# Variants of a Nanobody Against a CoA-Binding Domain Protein

The target is a CoA-binding domain protein from Synergistota.

Target sequence: MNMEEIIESYVCRPCKVAVIGASQKQDRPVFGVMEYLKGQNFDLYPVNPSIAGEEVLGFLCYSSLSEVPENVDVVCLFVSPRHQEPILEEIRKLPYKPVVWMQPGAENDEAERKLTEEGYTVVKGACIMMTHQVYCAGD

Starting nanobody sequence: QVQLVESGGGLVQVGGSLRLSCVVSGSVRRNSIYGWYRQAPGKRREMVADIALAFGTFYAGSVKGRFTISRDNAKKTSYLQMNNVKPEDTGVYYCRLGLFGSYWGQGTQVTVSS

The effects described here are what a structure prediction model expects, not laboratory measurements, and real binding may differ. Residues are numbered sequentially along each chain.

## Isoleucine 33 to valine, phenylalanine 58 to asparagine

With isoleucine 33 to valine and phenylalanine 58 to asparagine, predicted binding deteriorates relative to the starting design, which remains the best design so far. In the old interface, the binder's Ile33 (CDR1) rests against the target's Met3 and Glu4, while Phe58 (CDR2) covers Asn2, Ile6 and Thr121. The variant has no reliable modelled placement, so its new contacts cannot be read. Asparagine is polar and probably suits the greasy side of Ile6 poorly, but the two replacements are not separated.

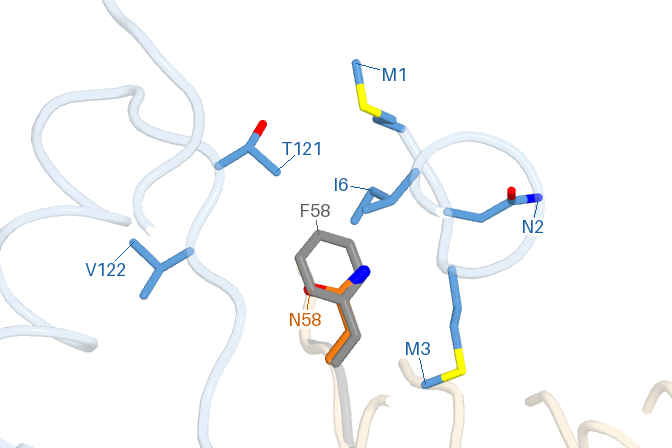
Phenylalanine 58 (gray) to asparagine (orange), laid onto the earlier design's pose, with the target's Met1, Asn2, Met3, Ile6, Thr121 and Val122 in blue. Here and below, any dashes link polar atoms that lie close in one sampled model; the text goes by what most predictions agree on, which may be fewer bonds.

## Isoleucine 33 to methionine, glycine 56 to tyrosine

Against the target, isoleucine 33 to methionine together with glycine 56 to tyrosine makes for a worse binder, by prediction. Ile33 again starts from its place beside the target's Met3 and Glu4; Gly56, in CDR2, only grazes Met3. The model does not settle on a pose for the variant. Tyrosine is far bulkier than glycine, so crowding is a possible cause, though the longer methionine could contribute too. The starting design is still carried forward.

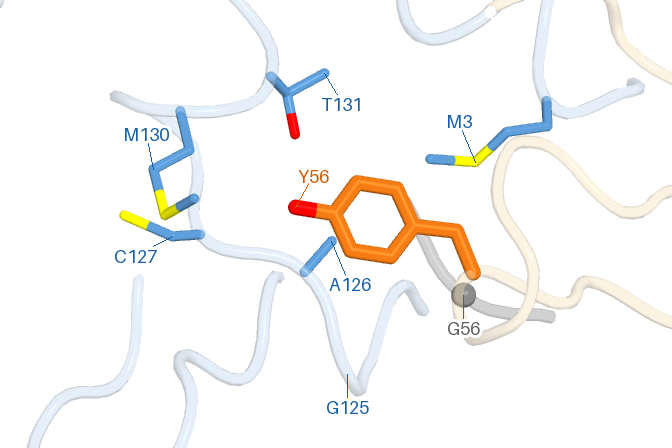
Glycine 56 to tyrosine, with the target's Met3, Gly125, Ala126, Cys127, Met130 and Thr131.

## Aspartate 50 to serine, tyrosine 59 to leucine

Aspartate 50 to serine with tyrosine 59 to leucine leaves the binder's predicted hold on the target looser than in the best design so far, which does not change. Both positions lie in CDR2. The side chain of Asp50 hydrogen-bonds to the backbone of the target's Met3 and also touches that residue; Tyr59 has no steady contact with the target. No trustworthy pose emerges for the variant. Serine is shorter and uncharged, so it may fail to replace the aspartate's bond, but leucine 59 cannot be excluded as a cause.

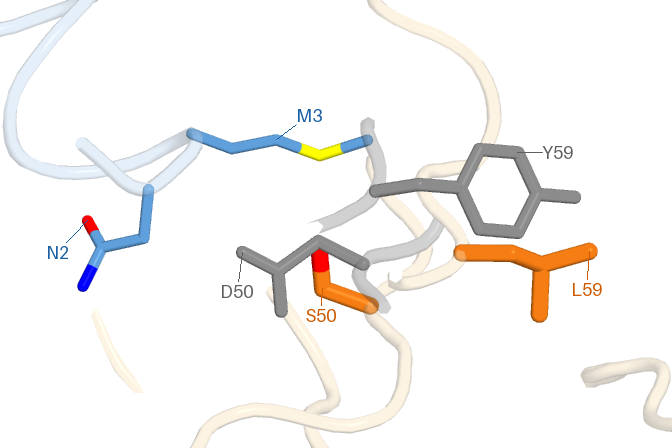
Aspartate 50 to serine and tyrosine 59 to leucine, with the target's Asn2 and Met3.

## Leucine 53 to proline

Predicted affinity following leucine 53 to proline turns out higher, and this variant becomes the best design so far. Leu53, in CDR2, makes only slight contact with the target's Tyr135. As proline, the residue forms a hydrogen bond to Tyr135 through its own backbone. Proline is rigid, so it may help hold the loop in a shape that allows this bond. Here the replacement stands alone, so the predicted gain belongs to it.

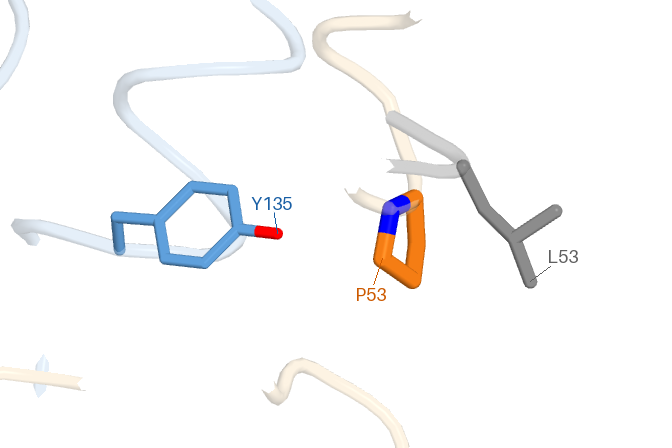
Leucine 53 to proline, with the target's Tyr135.

## Valine 28 to isoleucine, phenylalanine 55 to leucine

With valine 28 to isoleucine and phenylalanine 55 to leucine, predicted binding deteriorates greatly relative to the best design so far, which keeps its place. Val28, in CDR1, has no steady contact with the target. Phe55, in CDR2, is much more deeply involved: it meets the target's Met3, Ile6, Ile7, Trp101, Val123, Ala126 and Thr131. The variant's pose is too uncertain to show what survives. Leucine is hydrophobic but smaller and has no aromatic ring, so it may fill this site less well; the pair alone does not prove it.

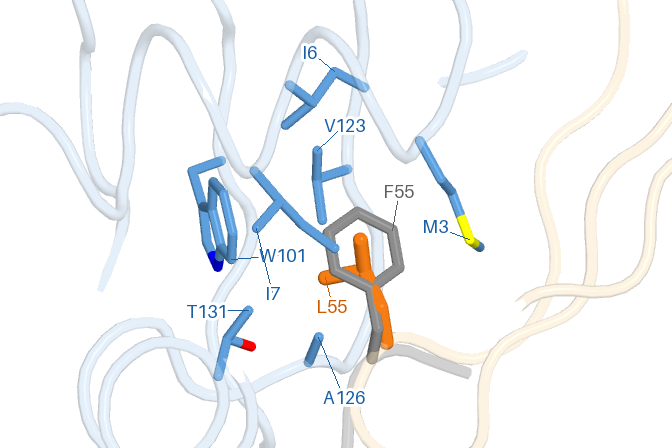
Phenylalanine 55 to leucine, with the target's Met3, Ile6, Ile7, Trp101, Val123, Ala126 and Thr131.

## Phenylalanine 55 to leucine

Against the target, phenylalanine 55 to leucine on its own makes for a far worse binder in the prediction. The old contacts are the same broad, mostly hydrophobic set, from Met3 and Ile7 to Trp101 and Thr131, and again the new ones cannot be placed with confidence. This variant isolates the replacement: leucine 55 is enough for a large predicted loss without any change at position 28. Lost bulk remains a reasonable inference while the rest of the binder stays as it is. Phe55 is retained.

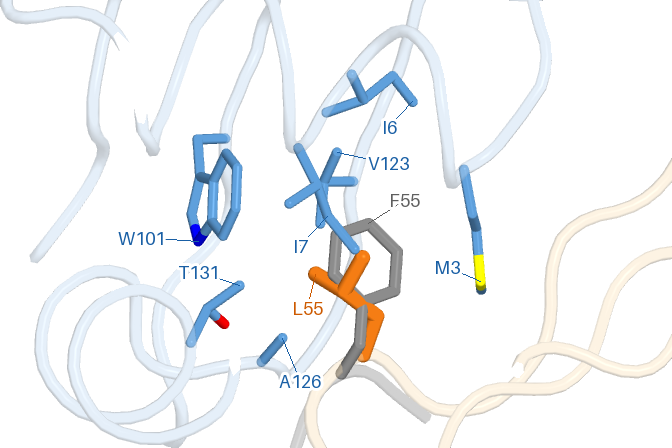
Phenylalanine 55 to leucine as a single replacement, with the target's Met3, Ile6, Ile7, Trp101, Val123, Ala126 and Thr131.

## Phenylalanine 58 to leucine

Phenylalanine 58 to leucine leaves the binder's predicted hold on the target about as it was, and the best design so far is not replaced. Phe58 touches the target's Asn2, Met3, Ile6 and Thr121; Leu58 keeps all but Thr121. Nearby, the binder's Lys64 loses a hydrogen bond to Thr116 and comes close to Lys124, another positive charge. Leucine preserves the hydrophobic character of the position, which probably helps explain why so little changes.

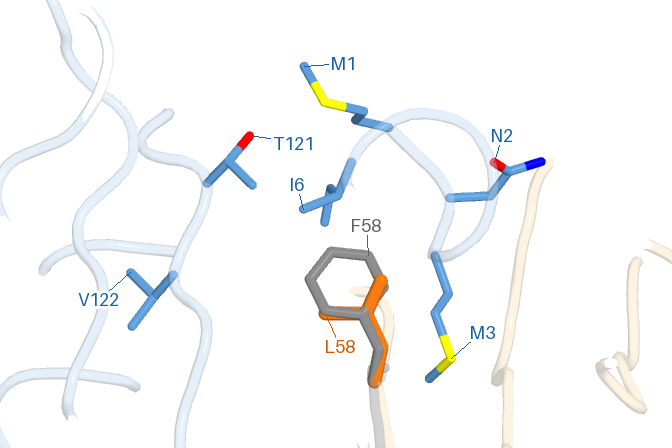
Phenylalanine 58 to leucine, with the target's Met1, Asn2, Met3, Ile6, Thr121 and Val122.

## Phenylalanine 55 to leucine, phenylalanine 58 to leucine

Predicted affinity following phenylalanine 55 to leucine and phenylalanine 58 to leucine together turns out higher, and the pair is carried forward. Leu55 keeps Met3, Ile7, Trp101 and Thr131 but gives up Ile6, Val123 and Ala126. Leu58 keeps Asn2 and Met3. Contacts from the binder's Met47 to Asn2 and Ala52 to Met3 disappear, as does the bond from Lys64 to Thr116, while Lys64 again nears Lys124. The contact list shrinks, so it does not explain the gain. What the variants do show is that the two positions depend on each other: leucine 55 is predicted to be harmful beside Phe58 but acceptable beside Leu58.

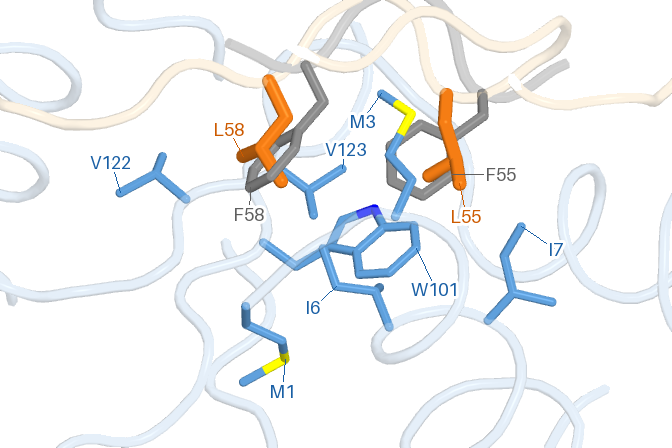
Phenylalanines 55 and 58 to leucine, with the target's Met1, Met3, Ile6, Ile7, Trp101, Val122 and Val123.

## Asparagine 31 to serine

With asparagine 31 to serine, predicted binding deteriorates relative to the best design so far, which therefore stands. Asn31, in CDR1, lies against the target's Tyr135, and Ser31 still does. The listed contact is unchanged and so does not account for the result. Serine is smaller, and a thinner contact with the tyrosine is one possibility.

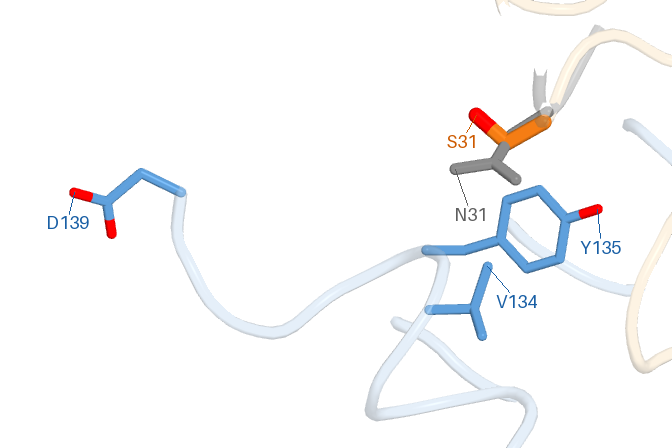
Asparagine 31 to serine, with the target's Val134, Tyr135 and Asp139.

## Asparagine 31 to leucine, phenylalanine 100 to asparagine

Against the target, asparagine 31 to leucine with phenylalanine 100 to asparagine makes for a better binder, as modelled, and becomes the best design so far. Leu31 keeps Tyr135 and adds Val134, a hydrophobic neighbor that plausibly suits leucine better than asparagine. At position 100, in CDR3, a slight touch on Asp139 gives way to a slight touch on Glu4. Ala52 also regains contact with Met3. The replacements arrive together, so the gain cannot be assigned to either one.

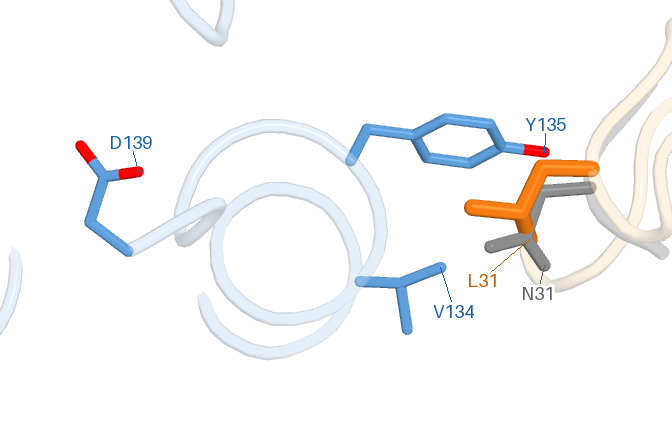
Asparagine 31 to leucine, with the target's Val134, Tyr135 and Asp139.

## Alanine 54 to proline, arginine 96 to tryptophan

Alanine 54 to proline with arginine 96 to tryptophan leaves the binder's predicted hold on the target far looser than in the best design so far, which is kept. In CDR2, Ala54 touches Val134, whereas Pro54 touches Tyr135. In CDR3, Arg96 forms a salt bridge with the target's Glu4; Trp96 reaches Asn2 and Glu4 but carries no charge to pair with the acid. Losing that pairing is a likely contributor. Leu31 gains a backbone hydrogen bond to Tyr135 and Leu58 gains Ile6, while Ala52 loses Met3. The share due to proline is unknown.

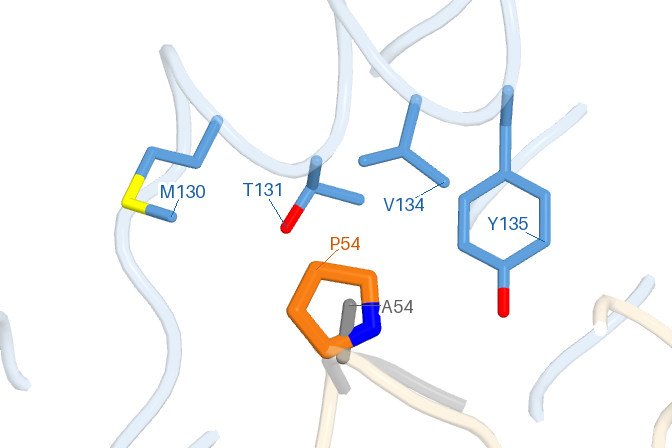
Alanine 54 to proline, with the target's Met130, Thr131, Val134 and Tyr135.

## Leucine 31 to tryptophan, glycine 98 to arginine

Predicted affinity following leucine 31 to tryptophan and glycine 98 to arginine turns out far lower, so Leu31 and Gly98 stay. Leu31 sits against the target's Val134 and Tyr135; Gly98, in CDR3, lightly touches Glu4. The variant cannot be placed dependably. Both new side chains are much larger than the old ones, and poor fit is a fair guess, without showing which is to blame.

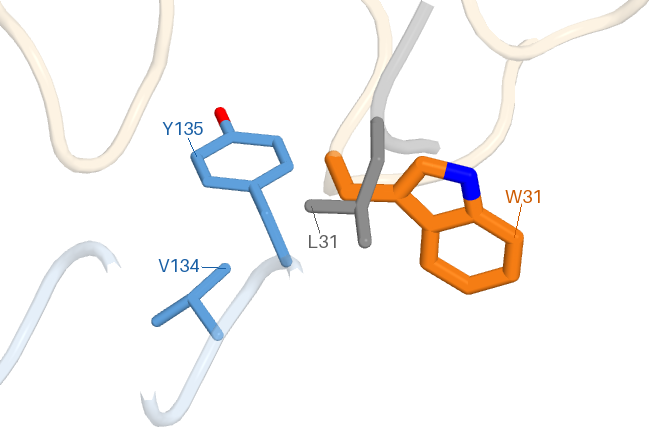
Leucine 31 to tryptophan, with the target's Val134 and Tyr135.

## Leucine 55 to threonine

With leucine 55 to threonine, predicted binding deteriorates greatly relative to the best design so far, which is unchanged. Leu55 lies among Met3, Ile7, Trp101 and Thr131 of the target; threonine's contacts are not resolved. Threonine is smaller and partly polar, a probable mismatch for these largely hydrophobic surroundings. As a single replacement, it carries the whole predicted loss.

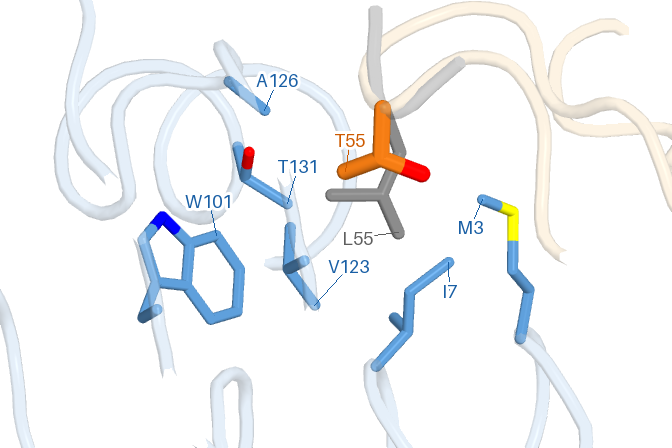
Leucine 55 to threonine, laid onto the earlier design's pose, with the target's Met3, Ile7, Trp101, Val123, Ala126 and Thr131.

## Alanine 52 to tyrosine, arginine 96 to serine

Against the target, alanine 52 to tyrosine with arginine 96 to serine makes for a far worse binder, according to the model, and is not carried forward. Ala52, in CDR2, rests on Met3, and Arg96 holds its salt bridge with Glu4. The new pose is unreliable. Serine cannot form that salt bridge, which may matter, but the bulk of tyrosine 52 is an equally open explanation.

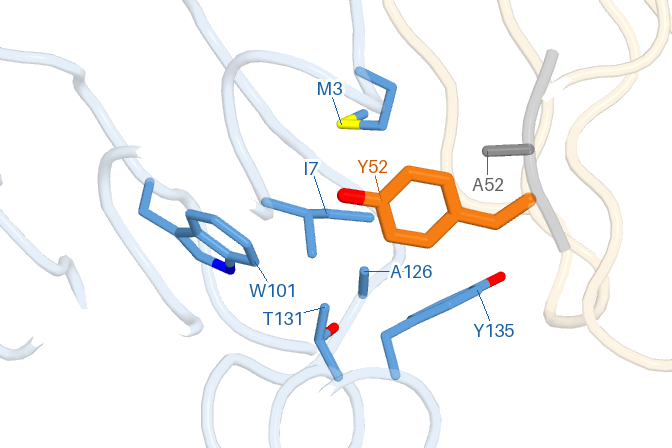
Alanine 52 to tyrosine, with the target's Met3, Ile7, Trp101, Ala126, Thr131 and Tyr135.

## Tyrosine 59 to leucine, arginine 96 to threonine

Tyrosine 59 to leucine with arginine 96 to threonine leaves the binder's predicted hold on the target far looser than in the best design so far, which remains in place. Tyr59 has only a faint contact with the target's Thr116, whereas Arg96 is paired with Glu4. The variant's contacts cannot be determined. Threonine is uncharged, so loss of the salt bridge is again a plausible contributor, with leucine 59 unresolved.

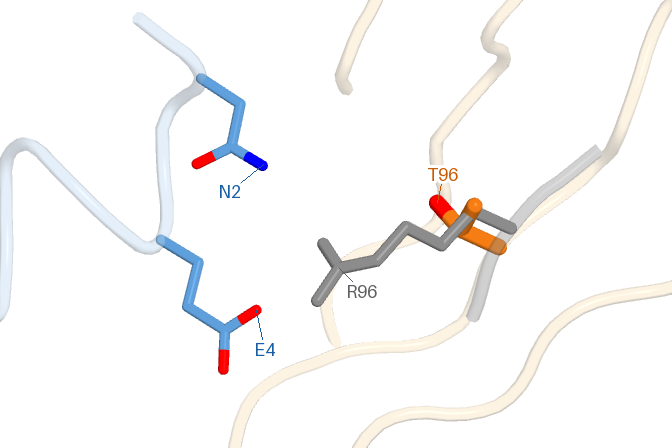
Arginine 96 to threonine, with the target's Asn2 and Glu4.

## Leucine 58 to valine

Predicted affinity following leucine 58 to valine turns out far lower, and Leu58 is kept. Leu58 touches Asn2 and Met3; Val58 touches Met3 and Ile6. The binder's Met47 picks up Asn2, and Lys64 moves against Arg113. Valine is slightly smaller than leucine, but contacts this similar do not explain so large a predicted drop.

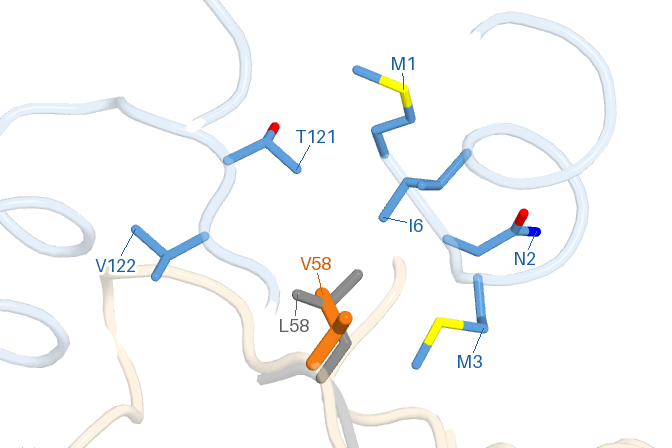
Leucine 58 to valine, with the target's Met1, Asn2, Met3, Ile6, Thr121 and Val122.

## The final design

The overall best design carries leucine 31, proline 53, leucine 55, leucine 58 and asparagine 100, and is predicted to bind far better than the starting design.

Final nanobody sequence: QVQLVESGGGLVQVGGSLRLSCVVSGSVRRLSIYGWYRQAPGKRREMVADIAPALGTLYAGSVKGRFTISRDNAKKTSYLQMNNVKPEDTGVYYCRLGLNGSYWGQGTQVTVSS

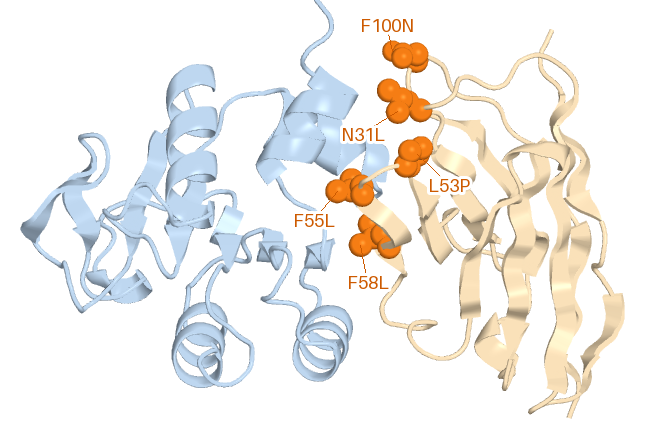
The whole final complex, target in pale blue and binder in pale orange, with the side chains that differ from the start as orange spheres.

## What this target wants from a binder

The predictions favor a hydrophobic CDR2 centered on positions 55 and 58, facing the target's Met3, Ile7 and Trp101, with Asn2 at the edge. Leucine at both is the best combination tried. Leucine 55 beside Phe58 fares far worse, as do threonine 55 and valine 58 in the later design, so size and pairing seem to matter as well as greasiness. Asparagine 58 also appears in a losing pair.

Near Tyr135, proline 53 is favored on its own evidence. Position 31 does well with leucine, though that gain is shared with asparagine 100; serine is predicted to be worse than asparagine there, and tryptophan appears in a much worse pair.

Opposite Glu4, a positive charge at position 96 looks valuable. Tryptophan, serine and threonine all accompany large predicted losses, but always with a second replacement. Keeping Asp50, with its bond to the backbone of Met3, and Ile33, beside Met3 and Glu4, is also prudent, although their replacements were tested only in pairs. Lys64 forms a salt bridge with Glu112 but lies near Lys124, and it was never varied.

The changes to avoid are polar or undersized side chains at 55 and 58, loss of charge at 96, and, more tentatively, added bulk at 31, 52, 56 and 98.